# Minibinder variants against a Thermaceae flavodoxin-like domain-containing protein

Target sequence: MRIVVGTQTLTALEVAERLQGCLQGWGYPSRLVFAEELRPAELAREERVIFCLSTWCWTQRPRTPTELLPQGAAWLYERLRAGRPNLSRLRYGICALGERAYGPYFCKAGSIYTQLLGQLGARPLQGRLELAAPVEGWAELCDWAAALVANLESGAEPWRKEC

Starting binder: NPAEEREGERKRKELRRERKRVVARFRKIAEAITDPEKKEEAFYRLALIENYYQFAEIRAANPPIALSPETQRTVRHYIESNQRAIERLAQ

The site on this flavodoxin-like protein includes the T7–T11 stretch, helical L13, E14 and E17, strand residues L32 and F34, the acidic pair E36 and E37, and Q71 and W75. The 91-residue binder meets it mainly through helices 2 and 3. All structures and binding outcomes here are computed predictions, unconfirmed by measurement.

## Round 1: L48I + I58H

L48I + I58H is a far better predicted binder than the start and is carried forward. In helix 2, L48 lies against target E36 and E37, whereas the β-branched I48 meets E36 and Q71. Binder Y44 moves its hydrogen bond from the backbone of target E36 to that of Q71, and binder E41 gains target W75. H58 gives up marginal contact with target Q8 and T9. Helix 2 may sit better, though neither change is tested alone.

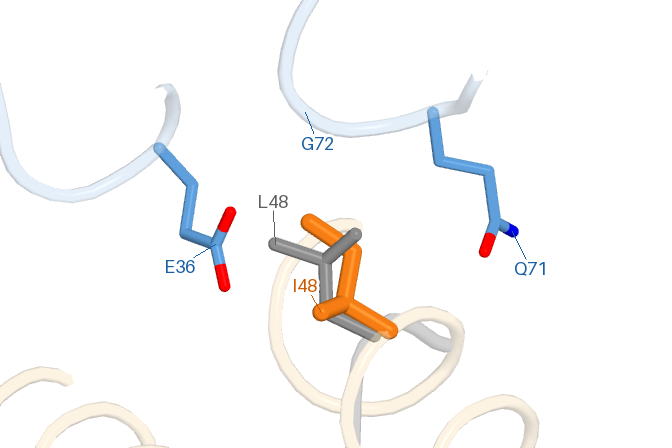
L48I near target E36, Q71 and G72, with the old binder overlaid on the new pose (old side chain gray, new orange, target blue). Only one of the repeated predictions is pictured each time, with dashes for its possible hydrogen bonds; some don't hold up in repeat predictions, and the text doesn't count them.

## Round 2: Y52H + V75Y

Y52H + V75Y gives a far poorer predicted binder, with no reliable placement. Y52 had covered target L10 and F34 and hydrogen-bonded to E36, while V75 in helix 3 also touched target L10. Histidine may fall short, or the new tyrosine may crowd that leucine.

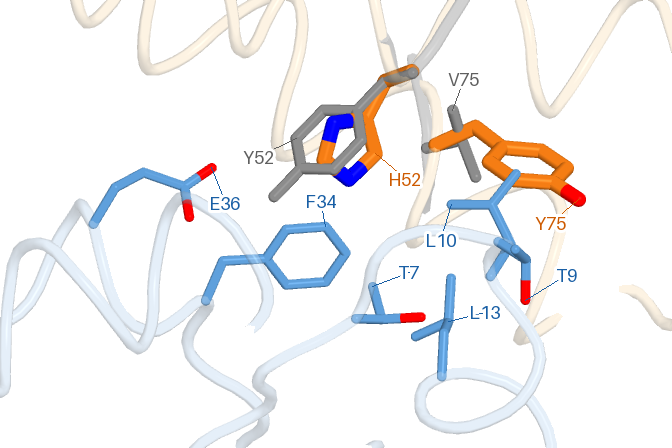
Y52H + V75Y on the earlier pose, near target L10, F34 and E36.

## Round 3: E41Y + N51S

With E41Y + N51S, the design is a much poorer predicted binder. Its pose is uncertain, leaving only the old helix 2 contacts as a guide: E41 rested on target W75, and N51 hydrogen-bonded to the backbone and side chain of target Q8. Serine may be too short to replace that amide.

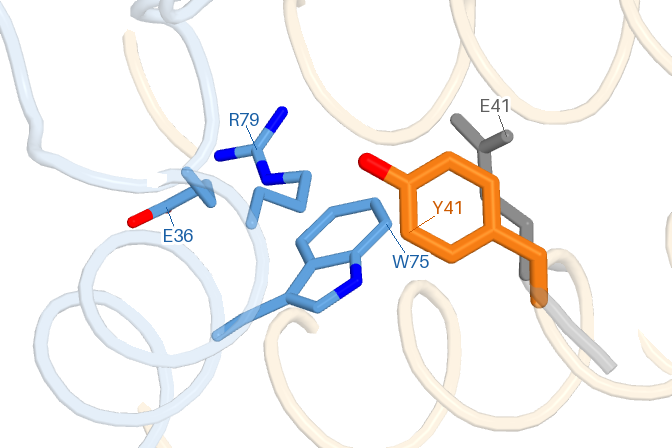
E41Y on the earlier pose, near target E36, W75 and R79.

## Round 4: T74N + Y78A

T74N + Y78A is a better predicted binder and becomes the best design so far. In helix 3, N74 preserves threonine's contact with target L13 and hydrogen bond to E17. A78 still touches target F34 but gives up V33, E37 and a hydrogen bond to the L32 backbone. Binder S81 now rests against target E37, so removing the bulky ring may let the helix settle, although the two changes cannot be separated.

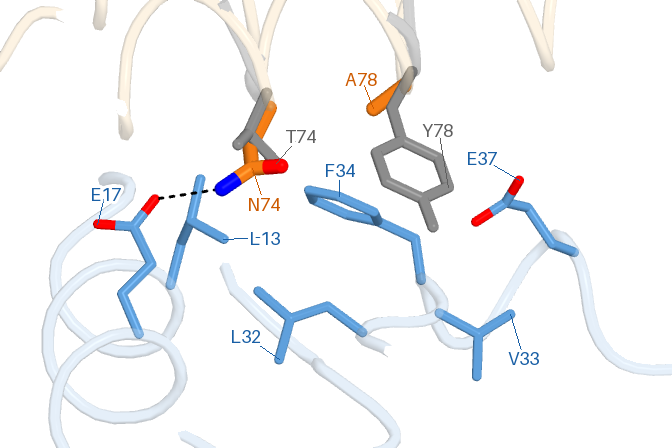
T74N + Y78A with target L13, E17, L32, F34 and E37.

## Round 5: T71S + A78R

T71S + A78R makes a far poorer predicted binder than the round 4 design. S71 keeps the hydrogen bond to target E17 but, lacking threonine's methyl, loses packing against L13 and E17. R78 forms a salt bridge with target E37, while binder S81 stops packing there. The new charge pair apparently fails to offset lost packing or added bulk.

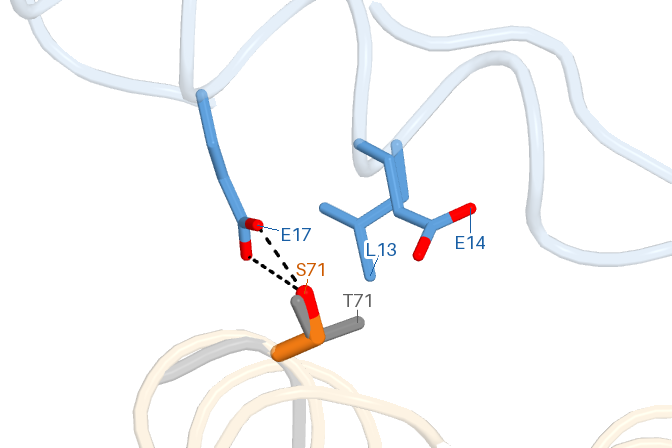
T71S with target L13, E14 and E17.

## Round 6: Y52T + R59N

A far poorer predicted binder results from Y52T + R59N, and it cannot be placed confidently. R59 in helix 2 had hydrogen-bonded to target T11 and the T9 backbone and formed a salt bridge with E14. Short, neutral asparagine is unlikely to do all this, and T52 probably cannot span target L10, F34 and E36.

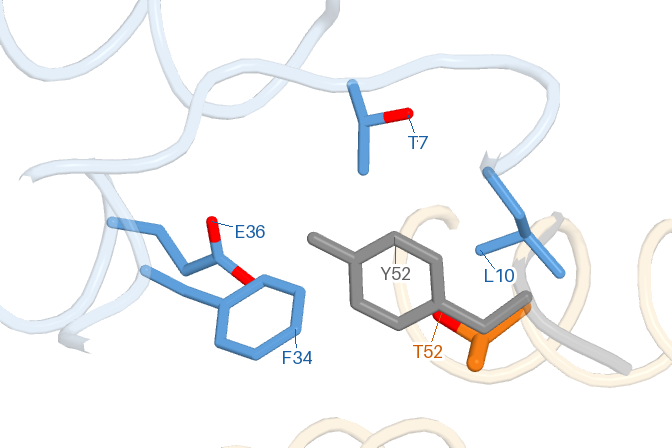
Y52T on the earlier pose, near target L10, F34 and E36.

## Round 7: V23I + F55H

V23I + F55H is a comparable predicted binder and is not kept. Position 23 in helix 1 makes no lasting target contact with either side chain. In helix 2, H55 retains phenylalanine's contacts with target T9 and L10 but loses Q8, suggesting that a smaller, polar ring suffices against this loop.

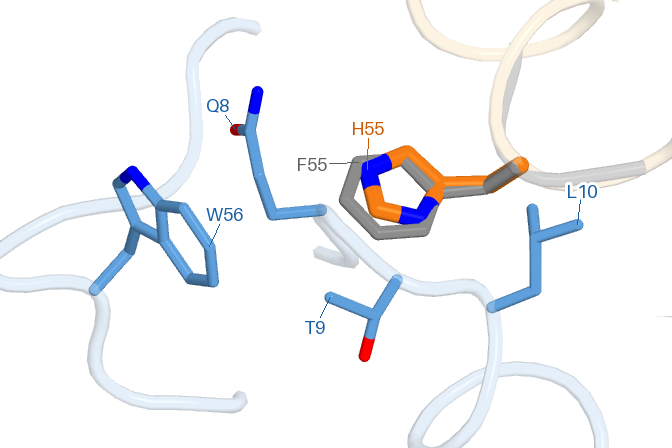
F55H with target Q8, T9, L10 and W56.

## Round 8: Y44V + I48V

Y44V + I48V leaves predicted binding about the same, so the round 4 design stands. V44 touches target W75 and V48 touches target E36, but both lose Q71, including tyrosine's hydrogen bond to its backbone. Those contacts appear dispensable, or are offset by new ones such as binder F55 against target W56.

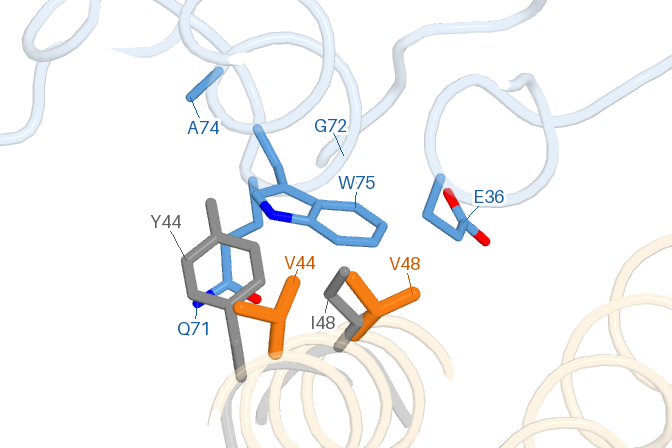
Y44V + I48V with target E36, Q71 and W75.

## Round 9: F55H + T71S

As a predicted binder, F55H + T71S is level with the best design so far and is not adopted. H55 again holds target T9 and L10, and S71 hydrogen-bonds to target E17 without touching L13. Since serine is tolerated here, A78R is the likelier cause of the decline in round 5.

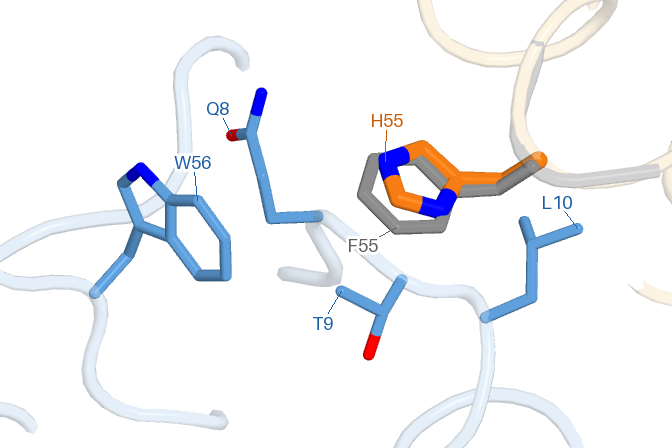
F55H beside target Q8, T9, L10 and W56.

## Round 10: R45N + T71V

R45N + T71V is a much poorer predicted binder, lacking a dependable pose. R45 in helix 2 had hydrogen-bonded to the backbone of target E36, despite lying near the target's like-charged R39. Valine matches the shape of T71 but has no hydroxyl for target E17. Losing either hydrogen bond could contribute.

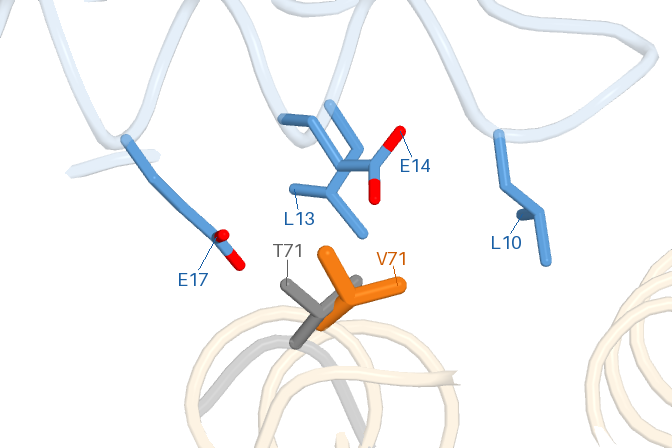
T71V on the earlier pose, near target L13, E14 and E17.

## Round 11: E70H + N74F

E70H + N74F yields a far poorer predicted binder whose placement is unresolved. Replacing E70 in helix 3 removes a negative charge near target E17, which might be expected to help. However, F74 cannot supply asparagine's hydrogen bond to that glutamate, and its ring may crowd target L13.

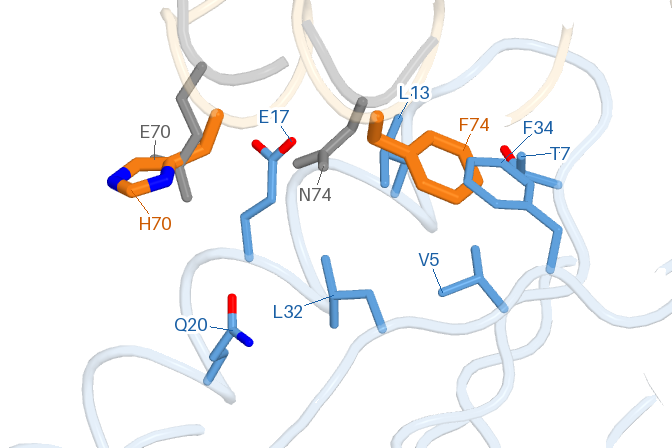
E70H + N74F on the earlier pose, near target L13, E17 and Q20.

## Round 12: Y52R + F55A

Y52R + F55A is about as good a predicted binder as the best design so far, which stays. R52 keeps contact with target F34, replaces tyrosine's hydrogen bond to E36 with a salt bridge, and bonds to the T7 backbone. Its long chain and polar tip plausibly stand in for tyrosine. A55 loses target Q8 but still touches T9 and L10, so a ring appears unnecessary in this pairing.

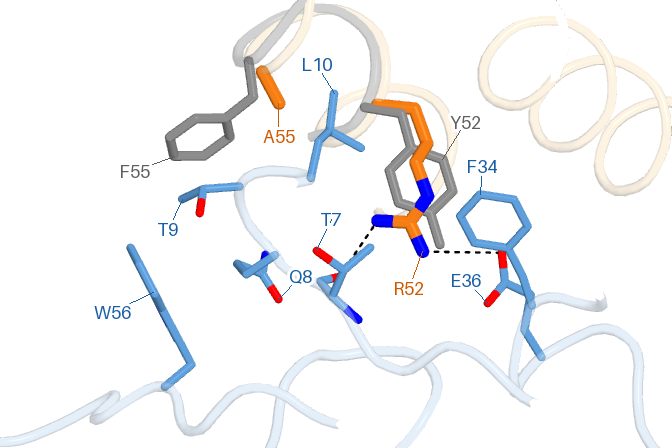
Y52R + F55A with target T7, T9, L10, F34 and E36.

## Round 13: Y52A + F55H

With Y52A + F55H, the design is a far poorer predicted binder. A52 has no stable target contact, and the pose shifts as H55 reaches target F34 and E36 and binder Y44 leaves target Q71. F55H is tolerated in rounds 7 and 9, which points to the truncation at position 52.

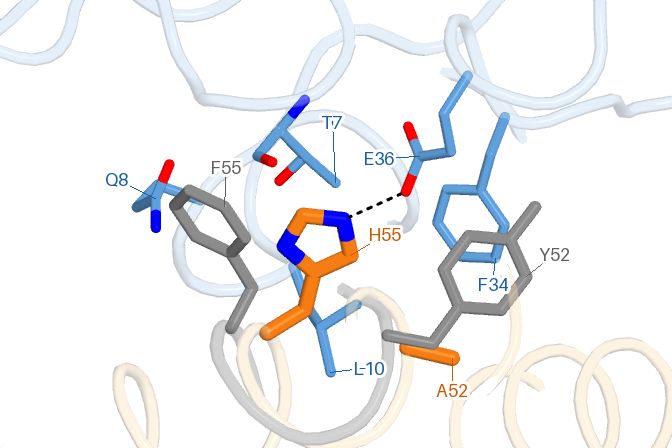
Y52A + F55H near target L10, F34 and E36, with the old binder on the new pose.

## Round 14: F55L + N82R

F55L + N82R is a much poorer predicted binder, and no trustworthy pose emerges. F55 had lain along target Q8–L10, and N82 in helix 3 had hydrogen-bonded to target E36. Arginine may be too long there despite its complementary charge, but a cost from L55 cannot be excluded.

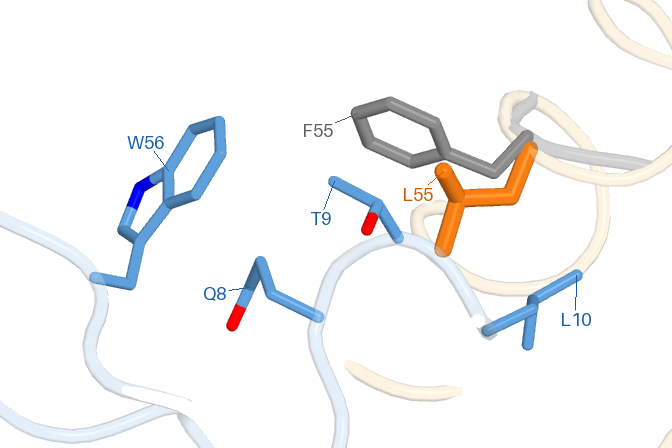
F55L on the earlier pose, near target Q8, T9 and L10.

## Round 15: I48L + F55M

I48L + F55M produces a far poorer predicted binder. L48 trades target Q71 for E37 and W75, while M55 trades target T9 for T7. The pose shifts, and binder Y44, N51 and Y52 recover starting hydrogen bonds to target E36 and E37. This partial reversal of round 1 suggests that β-branching at position 48 helps set the pose, though M55 may contribute.

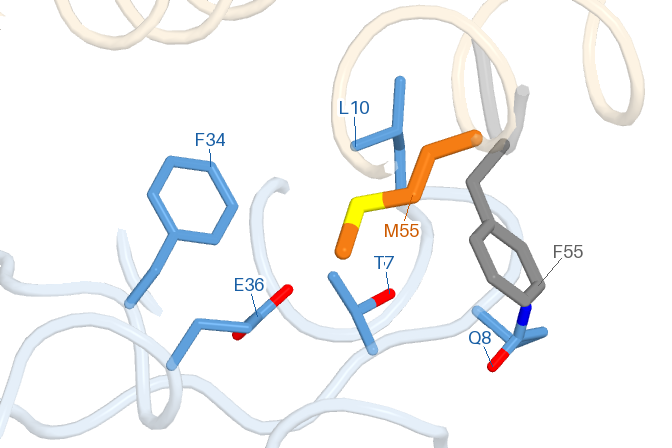
F55M near target T7, Q8 and L10, with the old binder on the new pose.

## Round 16: F55Q + E70Q

F55Q + E70Q is a roughly equivalent predicted binder and is not kept. Like phenylalanine, Q55 lies along target Q8, T9 and L10. Q70 stays against target E17 without the like charge, but the pair brings no evident gain.

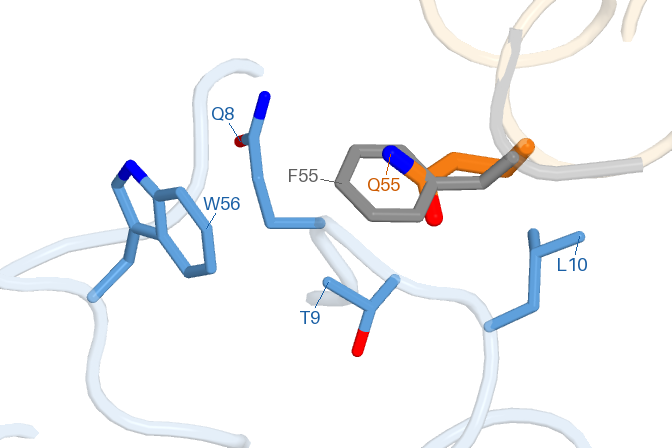
F55Q with target Q8, T9, L10 and W56.

## The resulting design

The best design overall comes from round 4 and carries L48I + I58H + T74N + Y78A. It is a far better predicted binder than the start, with a confidently modelled interface.

Final sequence: NPAEEREGERKRKELRRERKRVVARFRKIAEAITDPEKKEEAFYRLAIIENYYQFAEHRAANPPIALSPETQRNVRHAIESNQRAIERLAQ

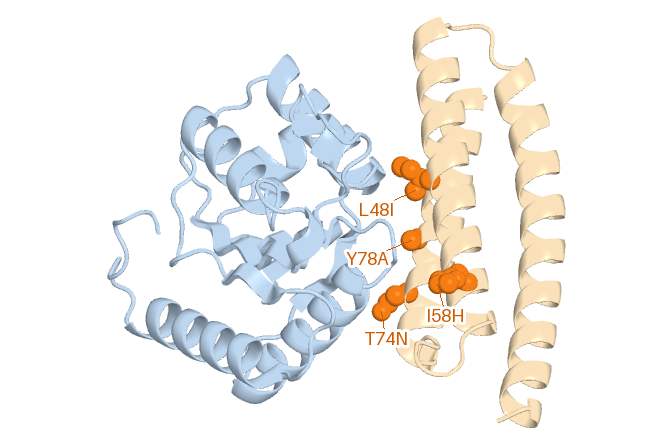
The final complex, with the target pale blue, the binder pale orange and side chains that differ from the start as orange spheres.

## What this target wants from a binder

Because the changes come in pairs, preferences at single positions are inferences. On binder helix 2, the predictions favor β-branched isoleucine or valine at 48 against target E36, and a long, polar-tipped tyrosine or arginine at 52 spanning target F34 and E36. They also favor retaining the hydrogen bonds from binder R45 to the target E36 backbone, N51 to target Q8, and R59 to target T9, along with the R59 salt bridge to target E14. Binder position 44 accepts valine, and 55 accepts histidine, glutamine or, alongside R52, alanine.

On helix 3, the predictions favor compact side chains: hydrogen-bond donors at 71 and 74 for target E17, valine at 75 on target L10, alanine at 78 on target F34, and asparagine at 82 for target E36.

They disfavor shortening binder position 52, placing aromatic rings at 74 or 75, and adding arginine at 78 or 82 despite the nearby acidic residues. Leucine and methionine at 55 appear only in far poorer predicted binders and also warrant caution.